Antibody substitutions against a Sphingomonas DUF3489 protein

The target is a DUF3489 domain-containing protein from Sphingomonas: MAKQTKKLSKSATVKKMLSRGNGATLVEIMKSTGWKEHSCRAFLTGVRKTSNLLKEERPDGKTAYRIEAAPAAARAE

The starting antibody Fv has heavy (HC) and light (LC) chains, each numbered sequentially: VH: QVQLVQSGAEVKKPGASVKVSCKASGYTSTLAFIHWVRQAPGQGLEWMGEINLQNGWTNYNEKFNTRVTMTRDTSTSTVYMELSSLRSEDTAVYYCVLIIINSDGTADIYWGQGTTVTVSS VL: DIQLTQSPSFLSASVGDRVTITCSASTSIDDLEWYQQKPGKAPKLLIYTVSNLISGVPSRFSGSGSGTEFTLTISSLQPEDFATYYCHQEDLFPETFGQGTKLEIK

Here is the predicted structure of the unmutated complex.
């Protein structure tokens, strides 16, 4: 079984950031992708269609977005 | 060493369901995904969906209109893809694809050996 | 959904030929991948993010393009290159593949 390694696409990078326990702030997403704010917000809107996207305050006072998973049978948008 | 092993071939009748397993072990990253990709005989590749192995989050291709369900069993490091209301056009090889997210911004990619599902009357 | 359309769907070529396969996307994308698949085997990633070769892929393979038009080029075809090639995108859900280009020996 051959391993292949690639650098993450921008979309995959954001999904990884959102899947962490502490999520990602909009500024962090912008820095990671180079996307402008409106593009990051559009991407998050797309994520919200297929997952429960939470908006939470981190201990440092910054607002972050995080994905909370749901089973396929319970998917609702 | 990473291992990615799928369950064996299945023969089903139209209207039945099939549940294909994919056991993914031997990696240490806390963030990984299983994608499912199928290929009908003589046809191209079709992405079915993904499951996040950290939290169980799923994202499905709407073309399957809720017929697909992906689940995980963390105690056995196994993911399941269930396809219901089978039709003859669901005859295909089903691949699980393990994506391991590394801390350096790279991802490791492993393809399973494929599971043949035959739907015939 | 982002439709990826490959051209040609079928190509017959000789060892040593230069081969070019085109992938056209229904909307602009930033990241395009190329897979190789041989009969009875799982697909193998060759190129990610348009032009970056996966480690171990021969330098005769190259990728280029931007926006909606992308190409995979094999500069001097070798016997082991006869396979089916797919373009792939994961910029937007659902992930999609091109219909494939079957490359056969002449």
């Amino acid at each position: 079984m051959a391993k292949q390694t690639k650098k993450l696409s921008k979309s995959a990078t954001v999904k990884k950031m959102l899947s962490r326990g502490n999520g990602a702030t909009l500024v962090e997403i912008m820095k990671s992708t180079g996307w402008k704010e409106h593009s990051c917000r559009a991407f998050l809107t797309g994520v919200r269609k297929t997952s429960n996207l939470l908006k939470e305050e981190r201990p440092d006072g910054k607002t972050a977005y995080r994905i909370e998973a749901a089973p396929a049978a319970a998917r609702a948008e | 060493q990473v291992q990615l092993v799928q369950s064996g071939a299945e023969v089903k009748k139209p209207g039945a369901s099939v549940k294909v397993s994919c056991k993914a072990s031997g990696y240490t990253s806390t963030l990984a995904f299983i994608h499912w990709v199928r290929q009908a005989p003589g046809q191209g590749l079709e992405w079915m969906g993904e499951i996040n192995l950290q939290n169980g989050w799923t994202n499905y291709n709407e073309k399957f209109n809720t017929r697909v369900t992906m689940t995980r069993d963390t105690s056995t490091s196994t993911v399941y893809m269930e396809l219901s209301s089978l039709r003859s056009e669901d005859t295909a090889v089903y691949y699980c694809v393990l994506i391991i997210i590394n801390s350096d911004g790279t991802a490791d990619i492993y393809w399973g050996q494929g599971t043949t599902v035959t739907v015939s009357s | 959904d982002i439709q990826l359309t490959q051209s040609p769907s079928f190509l017959s070529a000789s060892v040593g030929d230069r081969v070019t396969i085109t992938c056209s996307a229904s909307t602009s994308i930033d990241d395009l991948e190329w897979y190789q698949q041989k009969p009875g085997k799982a697909p193998k990633l060759l190129i990610y993010t348009v032009s970056n070769l996966i480690s171990g892929v021969p330098s005769r393979f190259s990728g280029s393009g931007s926006g909606t038009e992308f190409t995979l080029t094999i500069s001097s075809l070798q016997p082991e290159d006869f396979a089916t090639y797919y373009c792939h995108q994961e910029d937007l859900f659902p992930e999609t593949f091109g219909q494939g280009t079957k490359l056969e020996i002449k």

Every structure and binding outcome here is a computed prediction, not a measurement.

Does HC p.Ile101Asn + LC p.Asp91Asn improve on the starting antibody, our first parent sequence? No, predicted binding is on a par. HC Ile101 in CDR-H3 rests against target Leu8 and Lys16, whereas the polar asparagine only grazes Leu8. The pose shifts, and LC position 91 stays peripheral with or without its charge.

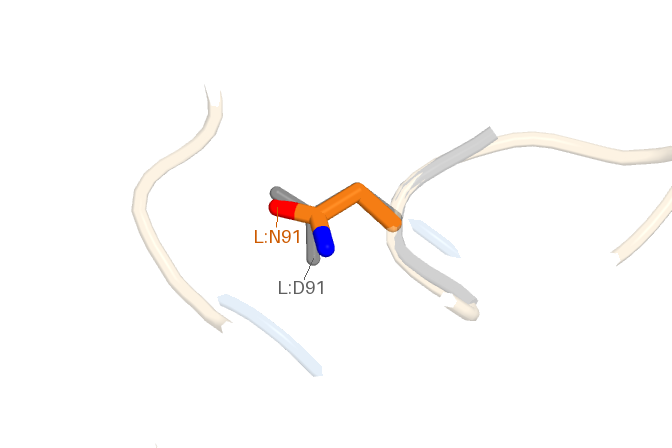
LC p.Asp91Asn, with the old side chain gray and the new orange; target residues, blue in close-ups, are too distant to appear here. Dashes in these pictures mark polar contacts in a single prediction; the discussion ignores those that don't recur across predictions.

Is binding preserved, improved or reduced following LC p.Tyr48Arg + LC p.Phe93Ile? Reduced, the prediction says. The framework ring of LC Tyr48 lies against target Lys6 and Lys7, while LC Phe93 skims target Thr50. Arginine might repel those lysines, but the variant cannot be placed reliably, and either substitution could be responsible.

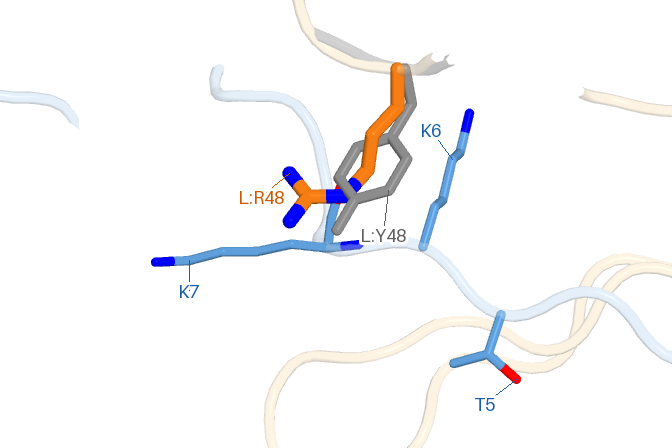
LC p.Tyr48Arg overlaid on the earlier pose, with target Thr5, Lys6 and Lys7.

Is HC p.Thr106Val + HC p.Asp108Tyr an improvement or a regression? A predicted regression. Both original CDR-H3 residues meet target Thr5, with HC Asp108 hydrogen-bonding to it and also touching target Lys3. Removing an acid beside this lysine-rich strand plausibly hurts, though the new contacts are too uncertain to tell.

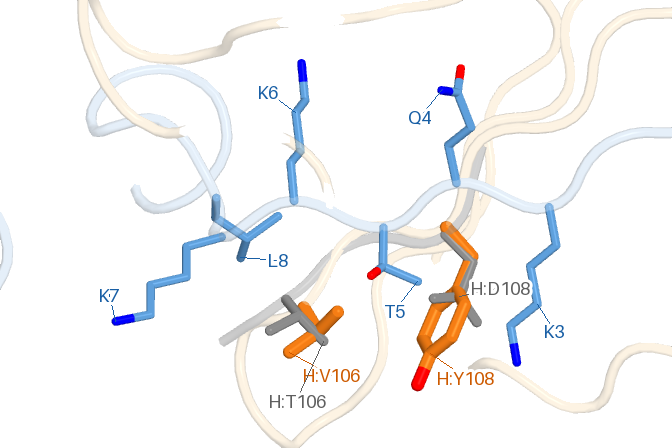
HC p.Thr106Val + HC p.Asp108Tyr beside target Lys3 through Leu8.

Would HC p.Thr106Ile + LC p.Ile54Leu bind any differently from the parent sequence? No, essentially no differently, as modelled. HC position 106 trades target Thr5 for Lys7 as the pose moves, and LC position 54 in CDR-L2 keeps target Gln4 but loses Lys6. These modest changes of shape seem to be tolerated together.

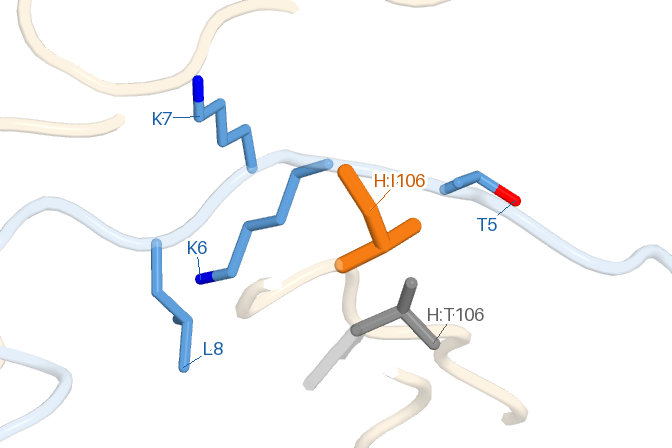
HC p.Thr106Ile with target Thr5 through Leu8.

Should we expect HC p.Asn59Thr + LC p.Asp30Glu to leave binding intact, or change it? Expect it to stay intact. HC position 59 exchanges a faint touch on target Thr50 for one on Ser19, and the longer LC Glu30 just reaches target Ser11. HC Trp57 picks up target Gly21, with no evident benefit.

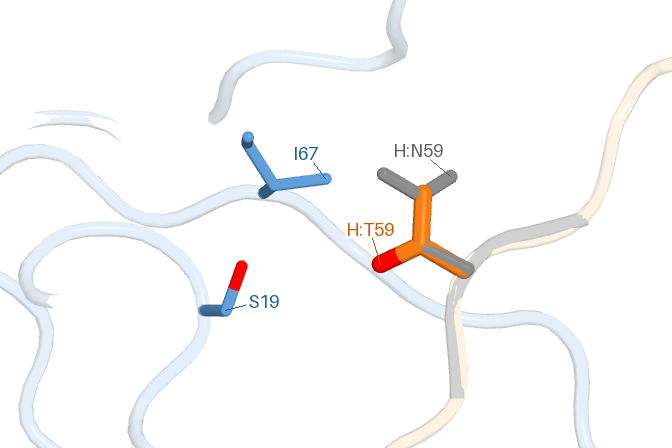
HC p.Asn59Thr with target Ser19 and Ile67.

If the budget covers only improved binders, does HC p.Asn52Val + HC p.Ile101Gln qualify? It doesn't; predicted binding is flat. In a shifted pose, HC position 52 loses its slight contact with target Ser19, and HC Gln101 holds target Leu8 but not Lys16. HC position 101 again appears to accept a polar residue. The starting antibody remains the parent sequence.

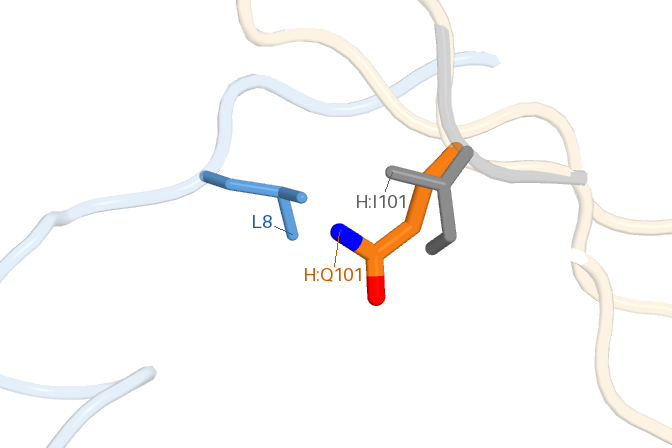
HC p.Ile101Gln with target Leu8.

Compared with the parent sequence, does HC p.Asn55Thr + LC p.Phe93Tyr bind better? Yes, predicted binding improves, and both substitutions carry forward. Where phenylalanine only skims target Thr50, LC Tyr93 in CDR-L3 settles against target Phe43, Gly46 and Val47 and hydrogen-bonds to Lys15. Tyrosine suits such a site, offering a ring for the hydrophobic patch and a hydroxyl for the lysine.

HC position 55 swaps contact with target Ala69 for a backbone hydrogen bond to Ala70. The pose also moves, bringing HC Phe33 against target Lys15 and HC Glu50 into a salt bridge with it. Neither substitution can claim the gain alone.

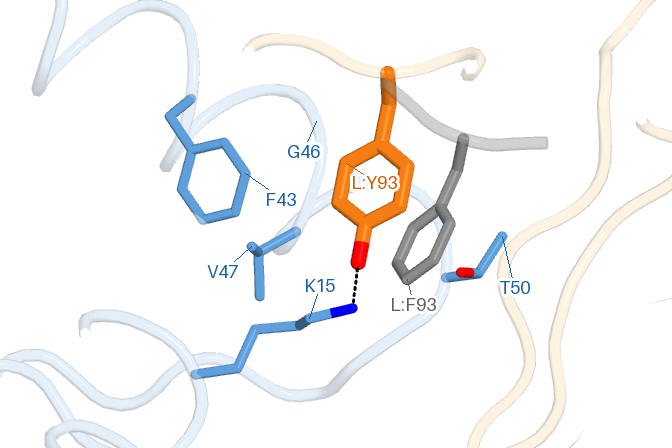
LC p.Phe93Tyr with target Lys15, Phe43, Gly46, Val47 and Thr50.

Does HC p.Trp57Phe + LC p.Tyr93Phe preserve, improve or reduce binding? It reduces predicted binding. The smaller HC Phe57 still covers target Thr50, Ser51 and Asn52, but loses Ala70 and the hydrogen bond to the Glu68 backbone. LC Phe93 gives up target Lys15 and Val47. Both rings lose their polar group and some reach, and either could matter.

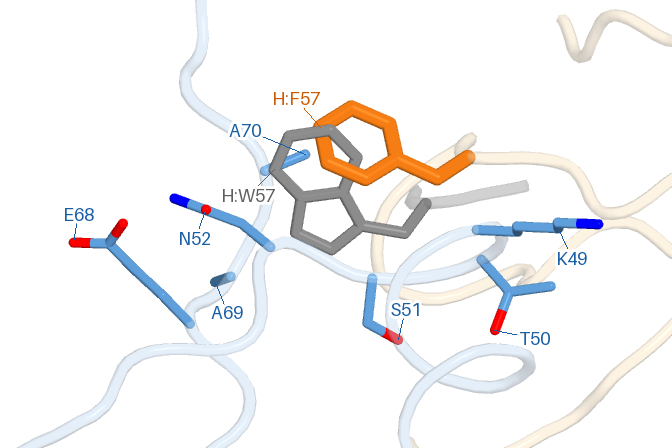
HC p.Trp57Phe with target Lys49 through Asn52 and Glu68 through Ala70.

Is HC p.Thr106Asp a step forward or back from the parent sequence? A step back, by prediction. The aspartate keeps target Thr5 and adds a salt bridge to Lys7. Elsewhere, however, HC Leu31, Asn59 and Ile101 lose target Ser19, Gly46 and Leu8, respectively. An attractive local charge pair may come at the expense of the wider fit.

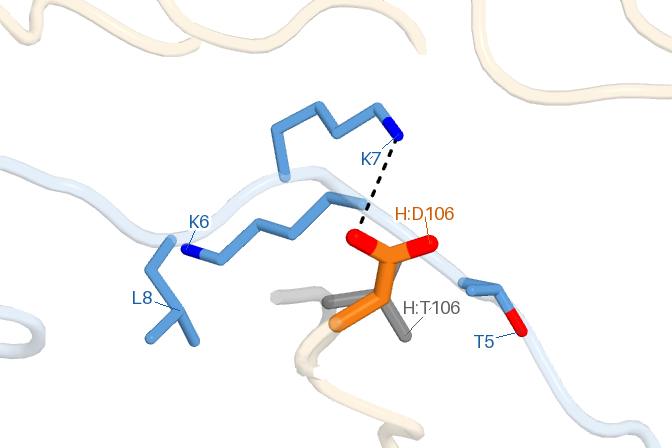
HC p.Thr106Asp with target Thr5 through Leu8.

Would LC p.Glu90Val make any difference to binding? Essentially none is predicted. LC Glu90 forms a salt bridge with target Lys6 and hydrogen bonds with Ser9 and Ser11, while valine merely brushes target Lys15. The altered pose also separates HC Phe33 and Glu50 from that lysine. New hydrogen bonds from HC Asn52 and Gln54 to the target backbone at Ser19 and Gly21 may compensate.

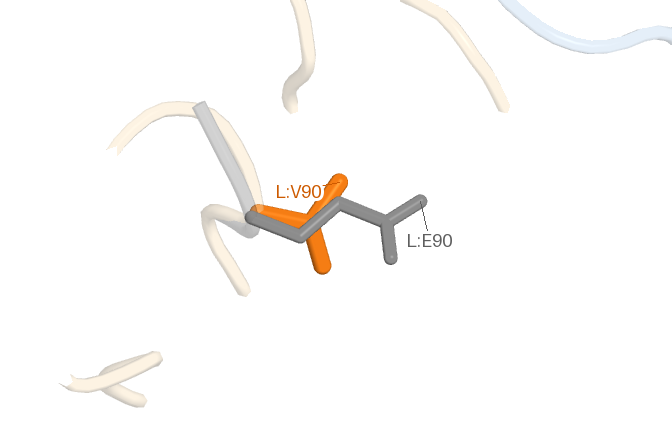
LC p.Glu90Val, with no target residue near enough to draw.

Should HC p.Asn59Met + LC p.Asp31Asn be expected to change binding? Yes, for the worse in the prediction. Methionine's side chain cannot replace the hydrogen bond from HC Asn59 to the target Gly46 backbone, and makes only glancing contacts. LC position 31 loses its charge and its bond to the target Lys10 backbone, bonding to Ser9 and Ser11 instead. With the pose shifting too, the cause is unresolved.

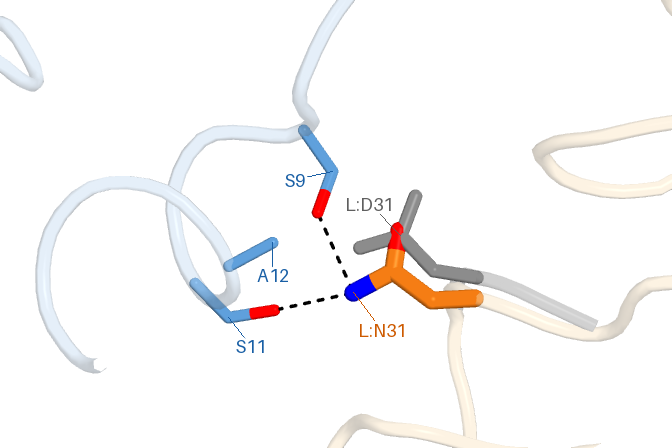
LC p.Asp31Asn with target Ser9, Ser11 and Ala12.

Does HC p.Ala107Val + LC p.Ile54Phe earn a place on a shortlist of improved binders? It doesn't; predicted binding falls sharply. HC Val107 keeps its backbone bond to target Lys6 and adds packing against Lys6 and Leu8. LC Phe54 retains target Gln4 but trades Lys6 for Thr5, and hydrogen bonds vanish between LC Leu45 and target Gln4 and between HC Trp57 and target Glu68. Two bulkier residues may together crowd the target's N-terminal strand.

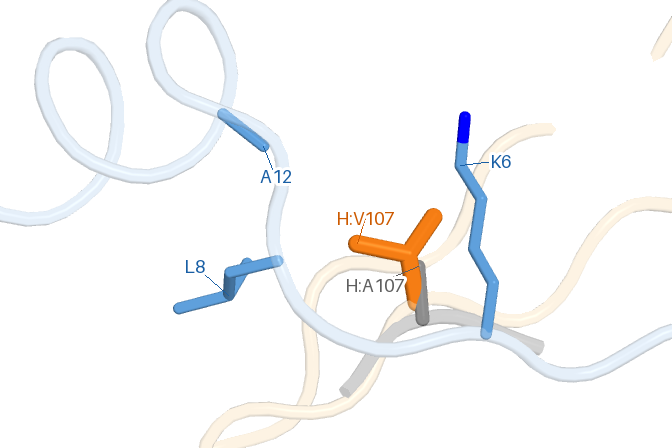
HC p.Ala107Val with target Lys6, Leu8 and Ala12.

Does HC p.Phe33Trp + HC p.Thr106Ile improve on the parent sequence? No, computed binding declines. The larger ring in CDR-H1 loses target Lys15 and finds no lasting partner, while HC Ile106 only grazes target Thr5 and Lys6. HC Asn59 and Ser103 also lose hydrogen bonds. The isoleucine is tolerated in an earlier design, which casts suspicion on the tryptophan, although the background differs.

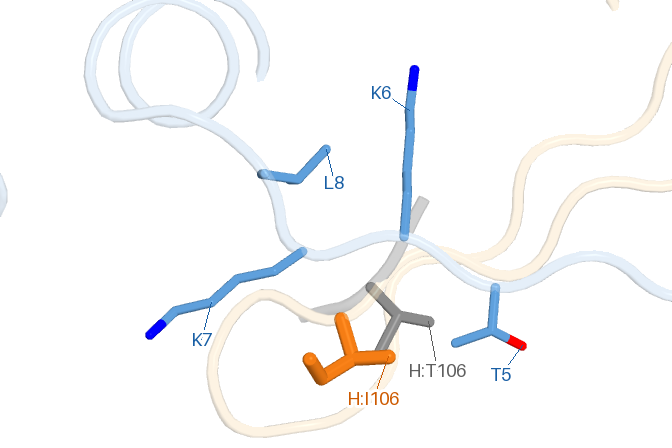
HC p.Thr106Ile alongside target Thr5 through Leu8.

Following HC p.Asn52Leu, is binding preserved, improved or reduced? Improved, as modelled, making this the new parent sequence. The CDR-H2 asparagine has no stable target contact, while leucine lightly touches target Ser19 and Ile67. Nearby, HC Trp57 gains target Val47 and Ile67 while releasing Asn52 and Glu68, and the HC Thr58 backbone bonds to target Ser51. Leucine may work indirectly, helping its loop settle against hydrophobic surface.

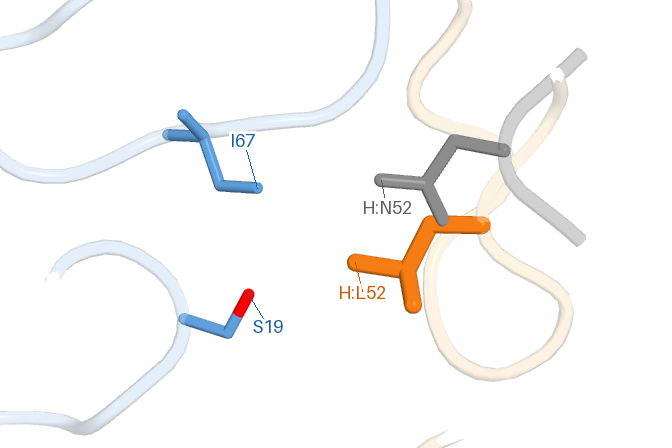
HC p.Asn52Leu with target Ser19 and Ile67.

Is HC p.Thr55Asn + HC p.Ser103Asp an improvement or a regression? A predicted improvement, and both carry forward. HC Thr55 hardly reaches target Ala69, whereas the restored asparagine hydrogen-bonds to the target Ile67 backbone. HC Leu52 now presses against that isoleucine, and HC Trp57 bonds to target Ser51 and the Asn52 backbone, though some neighboring contacts go. HC Asp103, like the serine, only brushes target Lys16. Charge attraction might help, but the two contributions cannot be separated.

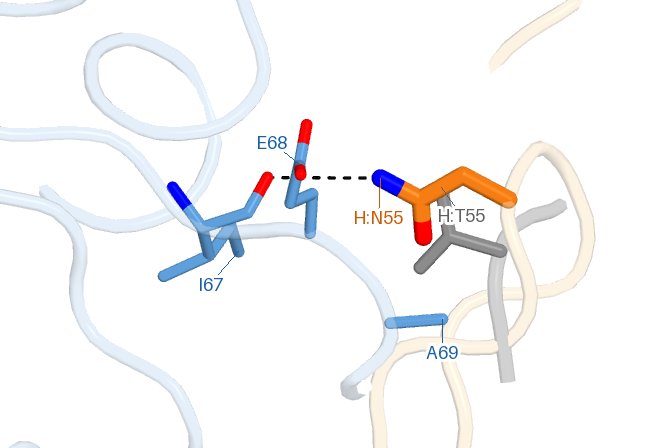
HC p.Thr55Asn with target Ile67, Glu68 and Ala69.

Would HC p.Ile109Gln + LC p.Asp30Glu bind differently from the parent sequence? No, predicted binding is much the same. HC Gln109 loses target Lys6 but keeps its backbone bond to Gln4. LC Glu30 loses a hydrogen bond to target Trp35 but keeps the Lys10 salt bridge. What survives seems sufficient, even without the salt bridge from HC Asp108 to target Lys3.

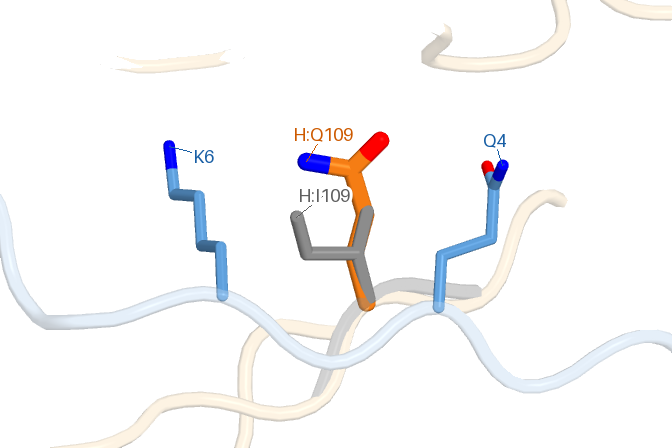
HC p.Ile109Gln with target Gln4 and Lys6.

Should we expect HC p.Asn55Ser + HC p.Gly105Tyr to leave binding intact, or change it? Expect a change for the worse. The shorter HC Ser55 touches target Ala69 instead of bonding to Ile67, which HC Leu52 also releases. HC Tyr105 keeps the backbone bond to target Leu8 and adds packing against Leu8, Thr13 and Lys16. The CDR-H2 losses may outweigh that gain, or glycine's flexibility may matter.

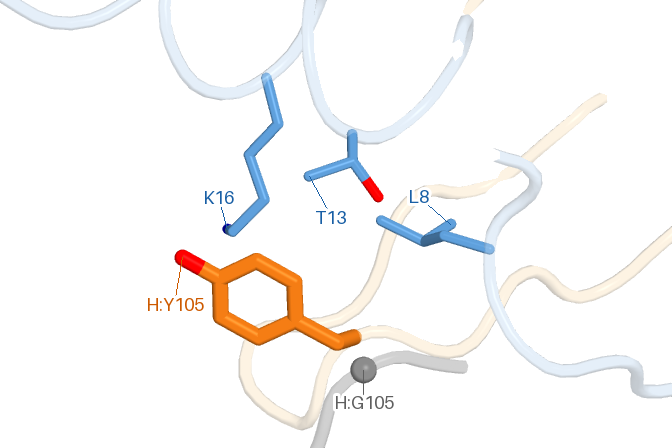
HC p.Gly105Tyr with target Leu8, Thr13 and Lys16.

The best design overall carries HC p.Asn52Leu + HC p.Ser103Asp + LC p.Phe93Tyr, with HC Asn55 restored, and is predicted to bind far better than the start: VH: QVQLVQSGAEVKKPGASVKVSCKASGYTSTLAFIHWVRQAPGQGLEWMGEILLQNGWTNYNEKFNTRVTMTRDTSTSTVYMELSSLRSEDTAVYYCVLIIINDDGTADIYWGQGTTVTVSS VL: DIQLTQSPSFLSASVGDRVTITCSASTSIDDLEWYQQKPGKAPKLLIYTVSNLISGVPSRFSGSGSGTEFTLTISSLQPEDFATYYCHQEDLYPETFGQGTKLEIK

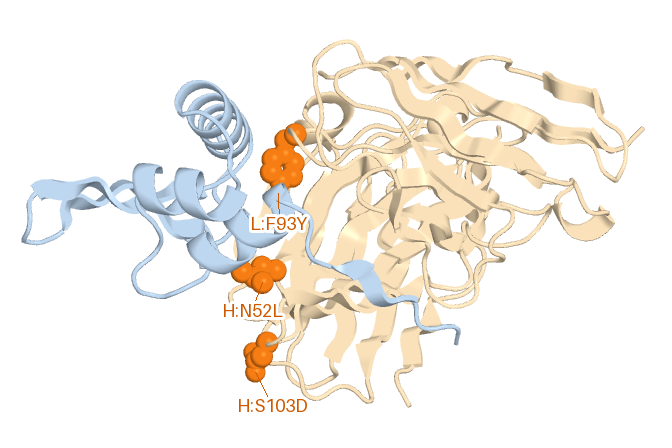
The final complex, with the target pale blue, the antibody pale orange and side chains that differ from the start as orange spheres.

The predictions favor a binder that pairs with the target's N-terminal strand, here through backbone bonds from HC Gly105, Ala107 and Ile109 to target Leu8, Lys6 and Gln4. Acids complement the lysines: HC Asp108 meets target Lys3, LC Glu33 and Glu90 meet Lys6, LC Asp30 meets Lys10, and HC Glu50 meets Lys15, though not every pair appears essential.

They also favor tyrosine at LC 93 for target Lys15, Phe43 and Val47. Around target Ser51 and Ile67, they favor hydrophobic leucine at HC 52, hydrogen-bonding asparagine at HC 55 and tryptophan's broad ring at HC 57. They discourage aspartate at HC 106 and, on evidence from paired substitutions, extra bulk at HC 107 and LC 54, arginine at LC 48, and phenylalanine at HC 57 and LC 93. A new contact is worth having only if the rest of the modelled interface still fits.